The target is a DUF2170 family protein from Lysobacter enzymogenes.

Target sequence: MSTVTDDDRGGARAPPRAAPRDPDASRRAALAPHPRTPLKDRPMSRWTTQELITRLQATFGAENVEEVPTADAAIQVTLPESGDLGITIALTDREIFVSTPLVESGQVRDAHGFNEACLRLNPINPLSNLGLTTINDRDVYIVFGEMAPDSSAEQIELEIRTLADNAIDAVEALKSYLVSA

Starting minibinder: PREPTTMDELHDAVIITHQIIMALYDELEEVEEAGDDEARAEEIRRLIDRLSDRWYELRARYLKKLREAGQ

Predicted complex (target, then binder):
Amino acid sequence: MSTVTDDDRGGARAPPRAAPRDPDASRRAALAPHPRTPLKDRPMSRWTTQELITRLQATFGAENVEEVPTADAAIQVTLPESGDLGITIALTDREIFVSTPLVESGQVRDAHGFNEACLRLNPINPLSNLGLTTINDRDVYIVFGEMAPDSSAEQIELEIRTLADNAIDAVEALKSYLVSA
Amino acid sequence: PREPTTMDELHDAVIITHQIIMALYDELEEVEEAGDDEARAEEIRRLIDRLSDRWYELRARYLKKLREAGQ
């Protein structure tokens, strides 16, 4: 029998982001990393796709959350306050995967320098990290995060907002590595 | 100890601050499970808040230096 109790301790958890001092401090603290109580079995998904869409629509607005029509168990969230940034959420049995494309490799002048900078940012990025994946035979840098499949709505909301901030921070900090459009 | 100024010092300071915050969360969990010292729990929460602010400040300074280093 496989257990996941000890394997969960070294996860890629980040400290809570220092938010502006505001009335959401209790929500921020509730979503902060805690040492997990070991469990004998893997967490199961808390959500159907429709349950999560409905819940996120209440938070982000109904027009900003939709099912991805060409993929099972995938949700698109648009953040108007973050330049209409689109964030994809994929629900799987093993995890909730949250991601957004950042730049294509053709937009990067110095791939070796850029890649090193991305790697050095990752240990200081809260909740999500920079990666490189292949889409339609092109390399695309993404920001992505991975969550337990039983994560709460509040944890998912924090992940979405923090991932958007990480994407904006990365583009701004690494701007000199990018060709002008 | 000196205020970090270089990119390497800032990066190290962010990592160290994160480690301290995580240790404080571990201690807070123990105190909350015991349930017999609410004043200590509140003190730990306030320290976490102050260190979290410091963490973001250090990270912001690192990001700024990263941008400047690429120009």

All structures and binding effects described here are computed, not measured.

What happens if binder Asp49, a helix 2 residue with no lasting target contact, is changed to Pro?

Result: Predicted stability is about the same, and the starting design remains the incumbent, the best so far. The binder shifts, and Pro49 grazes target Arg28. Proline usually strains a helix, but no clear cost appears here.

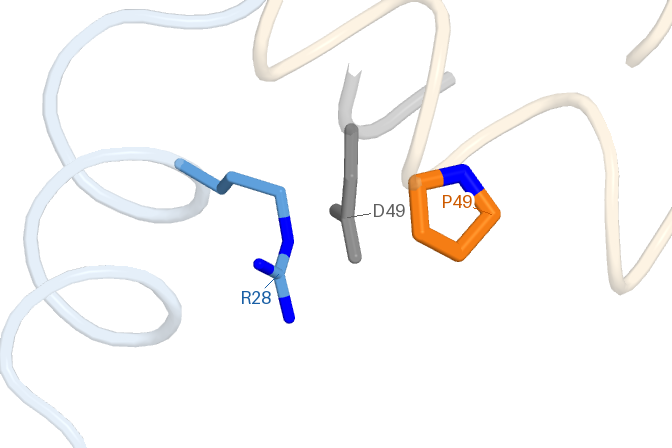
Asp49 to Pro near target Arg28, with the old side chain gray, the new one orange and target residues blue. Dashes in these pictures mark polar contacts in a single prediction; the text goes by what most predictions agree on, which may be fewer bonds.

Binder Arg67, on helix 2, rests against target Glu172 and Ala173 and forms a salt bridge with the glutamate. What does Arg67 to Ile do?

Result: The edit is predicted to destabilize the complex and is dropped. In a shifted pose, Ile67 still touches both residues, so losing the polar link to Glu172 is the likely cost.

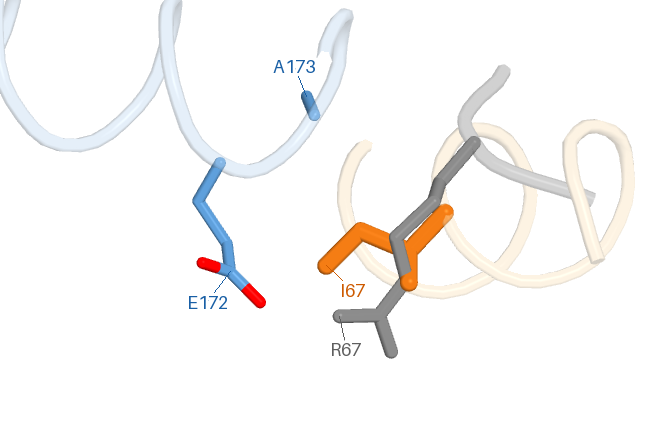
Arg67 to Ile, with target Glu172 and Ala173.

Binder Arg59, on helix 2, lies against target Ile124, hydrogen-bonds to its backbone and to Asn125 and Asn166, and pairs with the charge of Asp169. How does Arg59 to Val fare?

Result: A large destabilization is predicted, so the incumbent stays. The variant cannot be placed reliably on the target, probably because a short hydrocarbon supplies none of arginine's polar bonds.

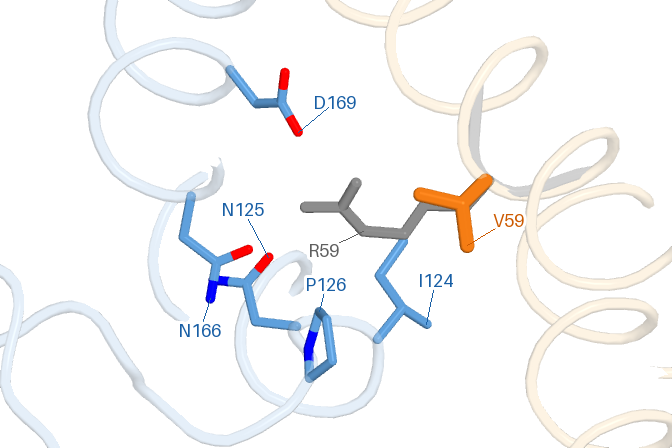
Arg59 to Val, overlaid on the incumbent's pose, with target Ile124, Asn125, Asn166 and Asp169.

What about binder Arg59 to Asn, facing those same target residues?

Result: This too is predicted to destabilize the complex greatly and is discarded. No dependable pose emerges. Asparagine can form hydrogen bonds, which suggests that the site also needs reach or positive charge.

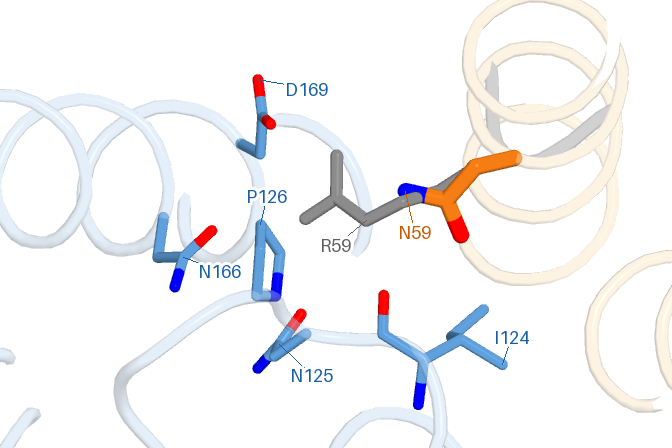
Arg59 to Asn, overlaid on the incumbent's pose, with target Ile124, Asn125, Asn166 and Asp169.

On binder helix 1, Ile21 brushes target Pro15 and Pro16, while Glu32 has no regular partner. What follows from Ile21 to Val together with Glu32 to Tyr?

Result: The pair is predicted to stabilize the complex, and this variant becomes the incumbent. The binder repositions, bringing Val21 against target Pro33 and binder Trp55 and Tyr56 against target Leu31, while binder Ile15 loosens from target Ile124. Tyr32 makes no lasting contact. The new nonpolar packing may explain the gain, but neither edit can be credited alone.

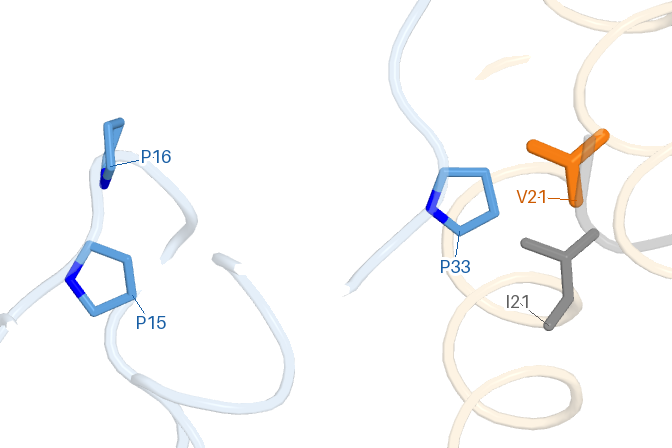
Ile21 to Val, with target Pro15, Pro16 and Pro33.

Binder Arg67 still touches target Ala173 and forms its salt bridge with Glu172. What does Arg67 to His do?

Result: Stabilization is predicted, so His67 joins Val21 and Tyr32 in the new incumbent. It sits against Ala173 and hydrogen-bonds to the backbone of Glu172. Set beside the isoleucine variant, this suggests that a polar link matters here but need not be a salt bridge.

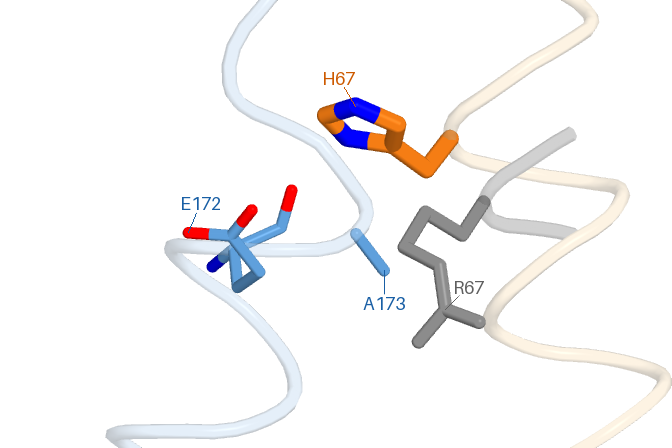
Arg67 to His, with target Glu172 and Ala173.

Neither Thr5, in a binder loop, nor Asp12, on helix 1, keeps contact with the target. How does Thr5 to Ser with Asp12 to Ala fare?

Result: Together they are predicted to destabilize the complex, and neither is kept. Both new residues stay off the interface, yet the pose moves. Binder His18 loses its packing and backbone hydrogen bond with target Leu31, and binder Tyr25 leaves target Ala32. Binder His18 and Val21 now meet target Pro33, and binder Met22 meets target His34. The contacts do not explain what drives this shift.

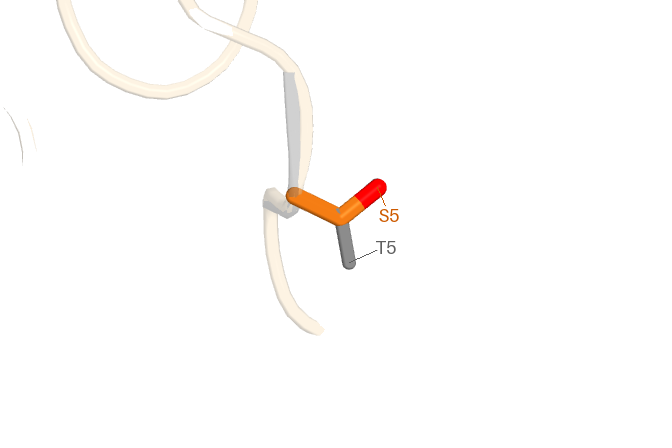
Thr5 to Ser, with the old binder overlaid on the new pose and no target residue close enough to draw.

Binder Arg59 retains its bonds to target Ile124, Asn125, Asn166 and Asp169. What is the effect of Arg59 to His?

Result: The complex is predicted to be far less stable, and arginine stays. The variant has no trustworthy pose. Histidine is shorter and mostly uncharged, so it probably cannot span these partners.

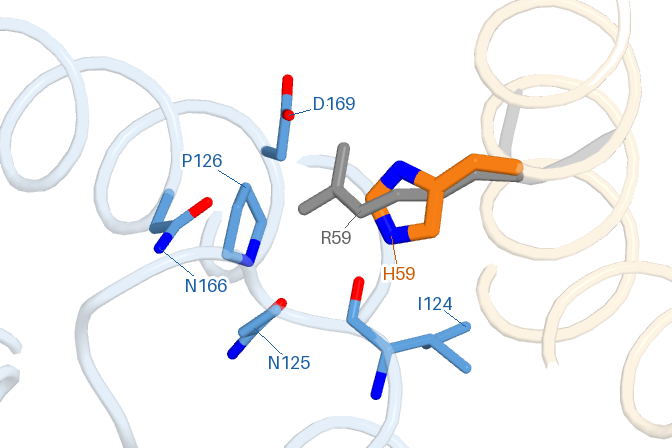
Arg59 to His, overlaid on the incumbent's pose, with target Ile124, Asn125, Asn166 and Asp169.

Binder Ile15, on helix 1, now only skims target Pro123 and Ile124. What comes of Ile15 to Tyr?

Result: Predicted destabilization rules the edit out. Tyr15 settles against Pro123 and the pose changes. Binder Asp53 gains a salt bridge to target Arg17, but binder Asp49 loses its bridge to target Arg28, and binder His18 its hydrogen bond to target Leu31. The larger ring may gain local packing at the expense of the fit elsewhere.

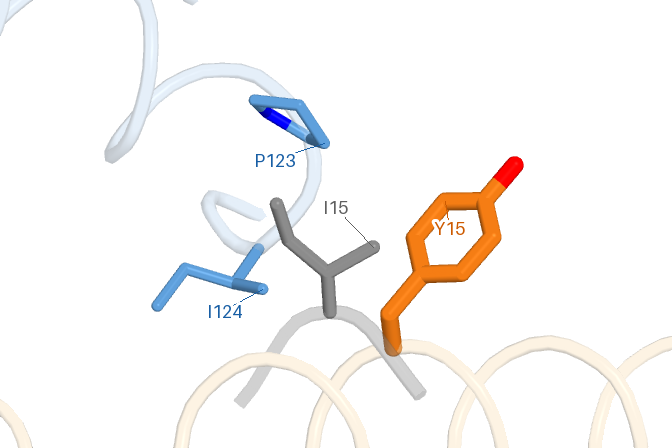
Ile15 to Tyr, with target Pro123 and Ile124.

Binder Val14, on helix 1, touches target Ile124, as does binder Arg59 alongside its salt bridge to target Asp169. What if Val14 to Ala is combined with Arg59 to Glu?

Result: The combination is predicted to destabilize the complex severely and is rejected. No reliable pose is found. Glutamate could repel Asp169 and alanine would offer less packing, though the other edits at position 59 suggest that losing arginine would be enough.

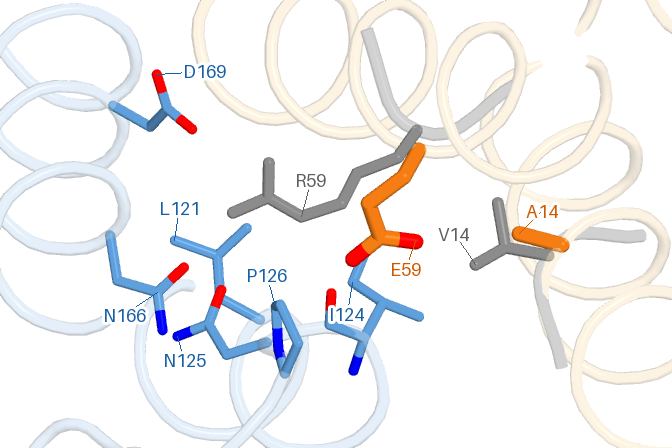
Val14 to Ala and Arg59 to Glu, overlaid on the incumbent's pose, with target Ile124, Asn125, Asn166 and Asp169.

How does binder Arg59 to Ile fare, where arginine links the target's Ile124 loop to the helix bearing Asp169?

Result: Predicted stability falls sharply, leaving the incumbent in place. The binder's placement is uncertain. As with valine, nonpolar bulk seems unable to replace the polar network.

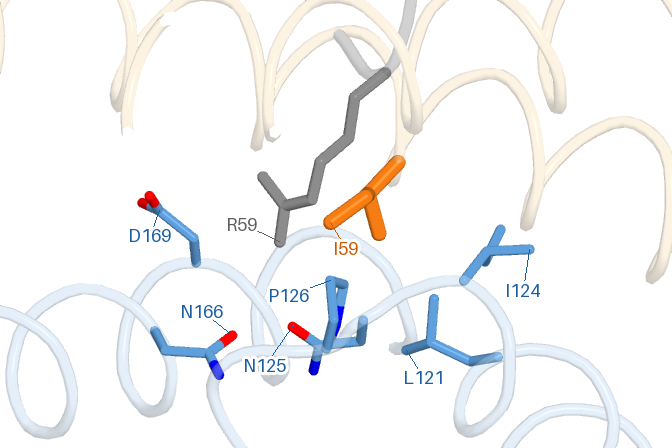
Arg59 to Ile, with target Ile124, Asn125, Asn166 and Asp169.

On binder helix 2, Trp55 contacts target Leu31, Ile124 and Pro126, while Tyr62 contacts target Leu121 and Ile124. What do Trp55 to Leu and Tyr62 to Phe do together?

Result: They are predicted to destabilize the complex greatly, so neither is carried forward. With no credible pose, this variant alone cannot show whether the cause is the smaller side chain at 55, the missing hydroxyl at 62, or both.

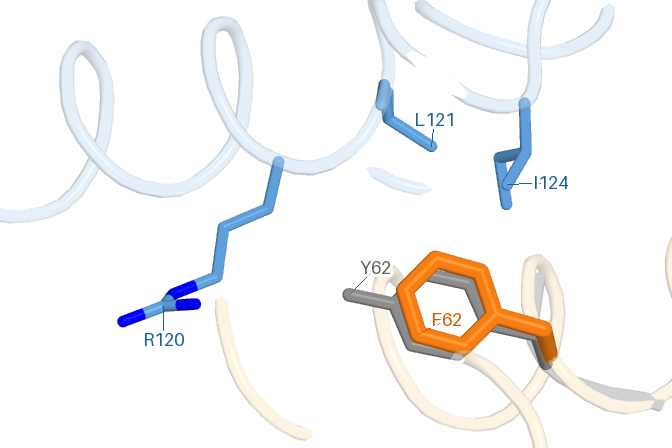
Tyr62 to Phe, overlaid on the incumbent's pose, with target Arg120, Leu121 and Ile124.

Binder Val14 sits against target Ile124. What does Val14 to Thr do?

Result: Little change in stability is predicted, and the incumbent stands. Thr14 keeps the contact, probably because its branched shape resembles valine's.

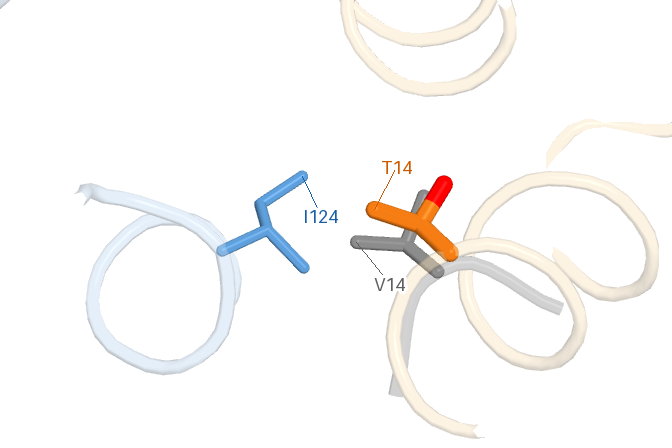
Val14 to Thr, with target Ile124.

On binder helix 2, Ser52 touches target Arg28, and Asp53 forms a salt bridge with that arginine. What follows from Ser52 to Phe with Asp53 to Gln?

Result: The pair is predicted to destabilize the complex and is set aside. Phe52 reaches target Arg27, Arg28 and Leu31, but Gln53 has no steady partner. Binder His18 loses its hydrogen bond to target Leu31, and binder Asp49 and Trp55 lose packing with target Arg28 and Ile124, respectively. Lost charge, added bulk or both could be responsible.

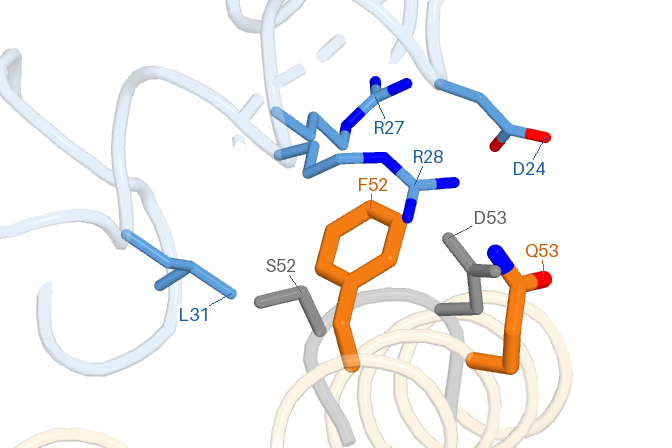
Ser52 to Phe and Asp53 to Gln, with target Asp24, Arg27, Arg28 and Leu31.

Binder Trp55 spans target Leu31, Ile124 and Pro126. How does Trp55 to Met fare?

Result: The complex is predicted to be about as stable, so tryptophan stays. Met55 keeps only the Leu31 contact, and binder His18 loses its hydrogen bond to that residue. Binder Tyr56 picks up target Pro126, which may compensate.

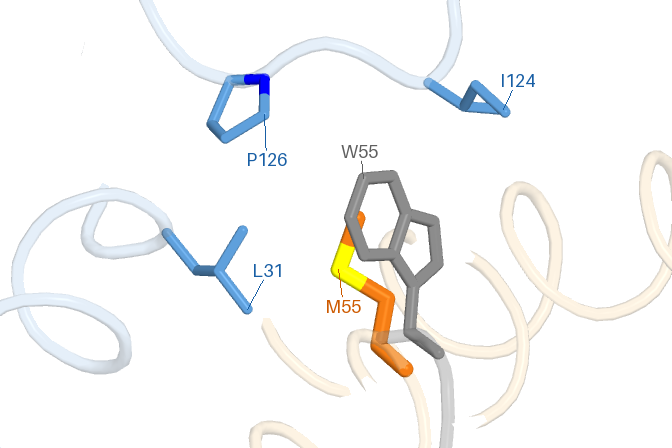
Trp55 to Met, with target Leu31, Ile124 and Pro126.

Binder Leu47, on helix 2, has no persistent target contact. What is the effect of Leu47 to Glu?

Result: A less stable complex is predicted, and the edit is dropped. Glu47 stays off the interface, but the binder moves: its His18 and Tyr25 leave target Leu31 and Ala32, its His18 and Val21 meet target Pro33, and its Met22 meets target Arg36. A charge replacing leucine might disturb the binder's own packing, though the contacts do not establish this.

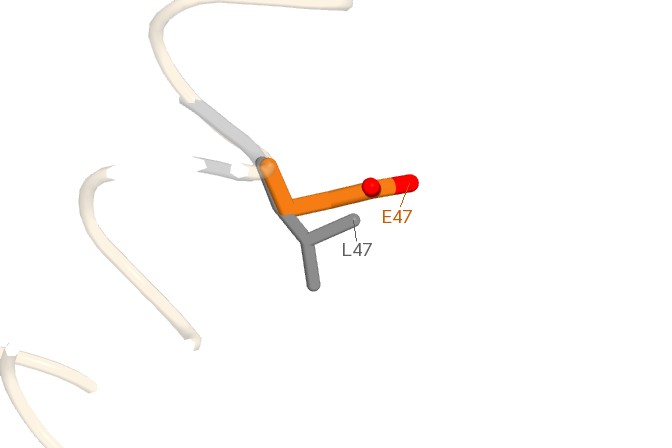
Leu47 to Glu, with the old binder overlaid on the new pose and no target residue close enough to draw.

On binder helix 2, Tyr56 lies against target Arg27 and Leu31 and hydrogen-bonds to the Arg27 backbone, while binder Leu63 touches target Asp169 and Ala173. What comes of Tyr56 to Ile with Leu63 to Trp?

Result: Strong destabilization is predicted, and the incumbent holds. Ile56 touches only target Asp24, while Trp63 adds target Leu121 and Ala170. Binder Trp55 trades target Ile124 for Arg27, binder Ile15 gains Ile124, and binder His18 loses its hydrogen bond. Binder Arg59 also ends up near the positive charge of target Arg27. Lost bonds and repulsion may outweigh the added packing, but the edits cannot be judged separately.

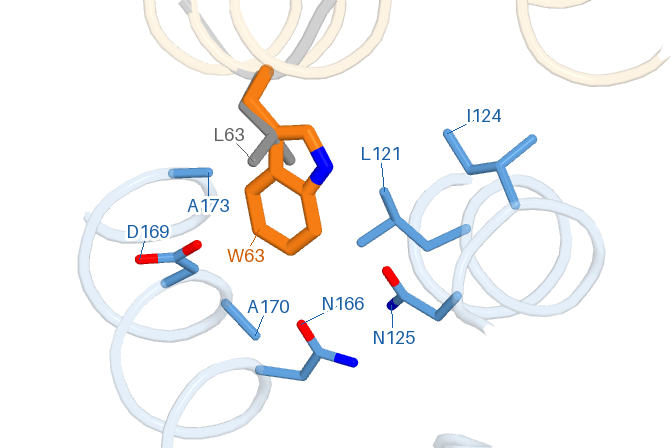
Leu63 to Trp, with target Leu121, Asp169, Ala170 and Ala173.

What does binder Trp55 to Leu do alone, where tryptophan meets target Leu31, Ile124 and Pro126?

Result: Predicted stability is essentially unchanged, and the incumbent is retained. Like methionine, Leu55 keeps Leu31 while binder Tyr56 takes up Pro126. The large loss with the earlier pair therefore seems to come from Tyr62 to Phe, alone or in combination with this edit.

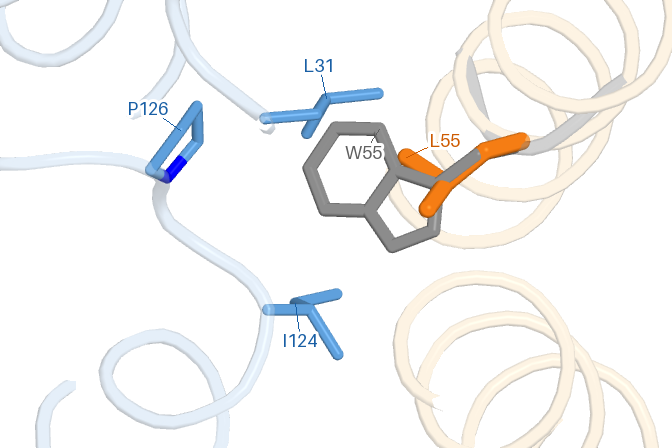
Trp55 to Leu, with target Leu31, Ile124 and Pro126.

The best design overall carries Ile21 to Val, Glu32 to Tyr and Arg67 to His. Together these are predicted to stabilize the complex greatly relative to the start, with a confidently modelled interface.

Final sequence: PREPTTMDELHDAVIITHQIVMALYDELEEVYEAGDDEARAEEIRRLIDRLSDRWYELRARYLKKLHEAGQ

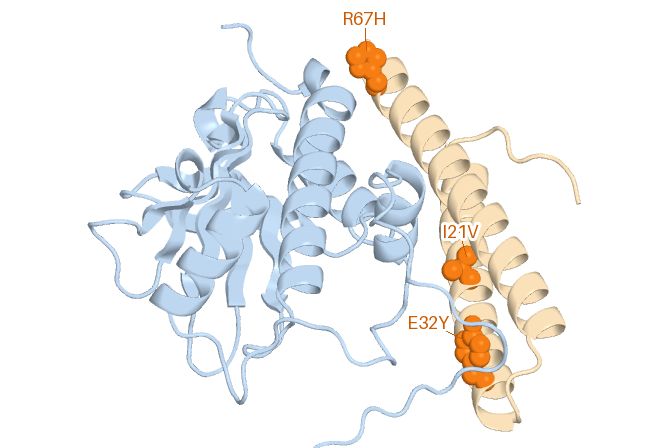
The final complex, with the target pale blue, the binder pale orange and side chains that differ from the start as orange spheres.

Above all, the predictions favor arginine at binder position 59, linking target Ile124 and Asn125 to Asn166 and Asp169. Around it they favor keeping binder Tyr56, Tyr62 and Leu63, although these were changed only in paired edits. Position 67 suits a side chain that makes a polar link to target Glu172, with histidine the best tried. Position 55 accepts Trp, Met or Leu against target Leu31, and position 14 accepts Val or Thr against target Ile124.

The favored pose also sets acidic binder Asp49 and Asp53 beside target Arg28, and binder His18 and Tyr25 along target Leu31 to Pro33. The predictions argue against replacing binder Arg59, placing isoleucine at 67 or tyrosine at 15, combining bulk at 52 with lost charge at 53, and assuming that positions off the interface, such as Leu47, can be changed freely.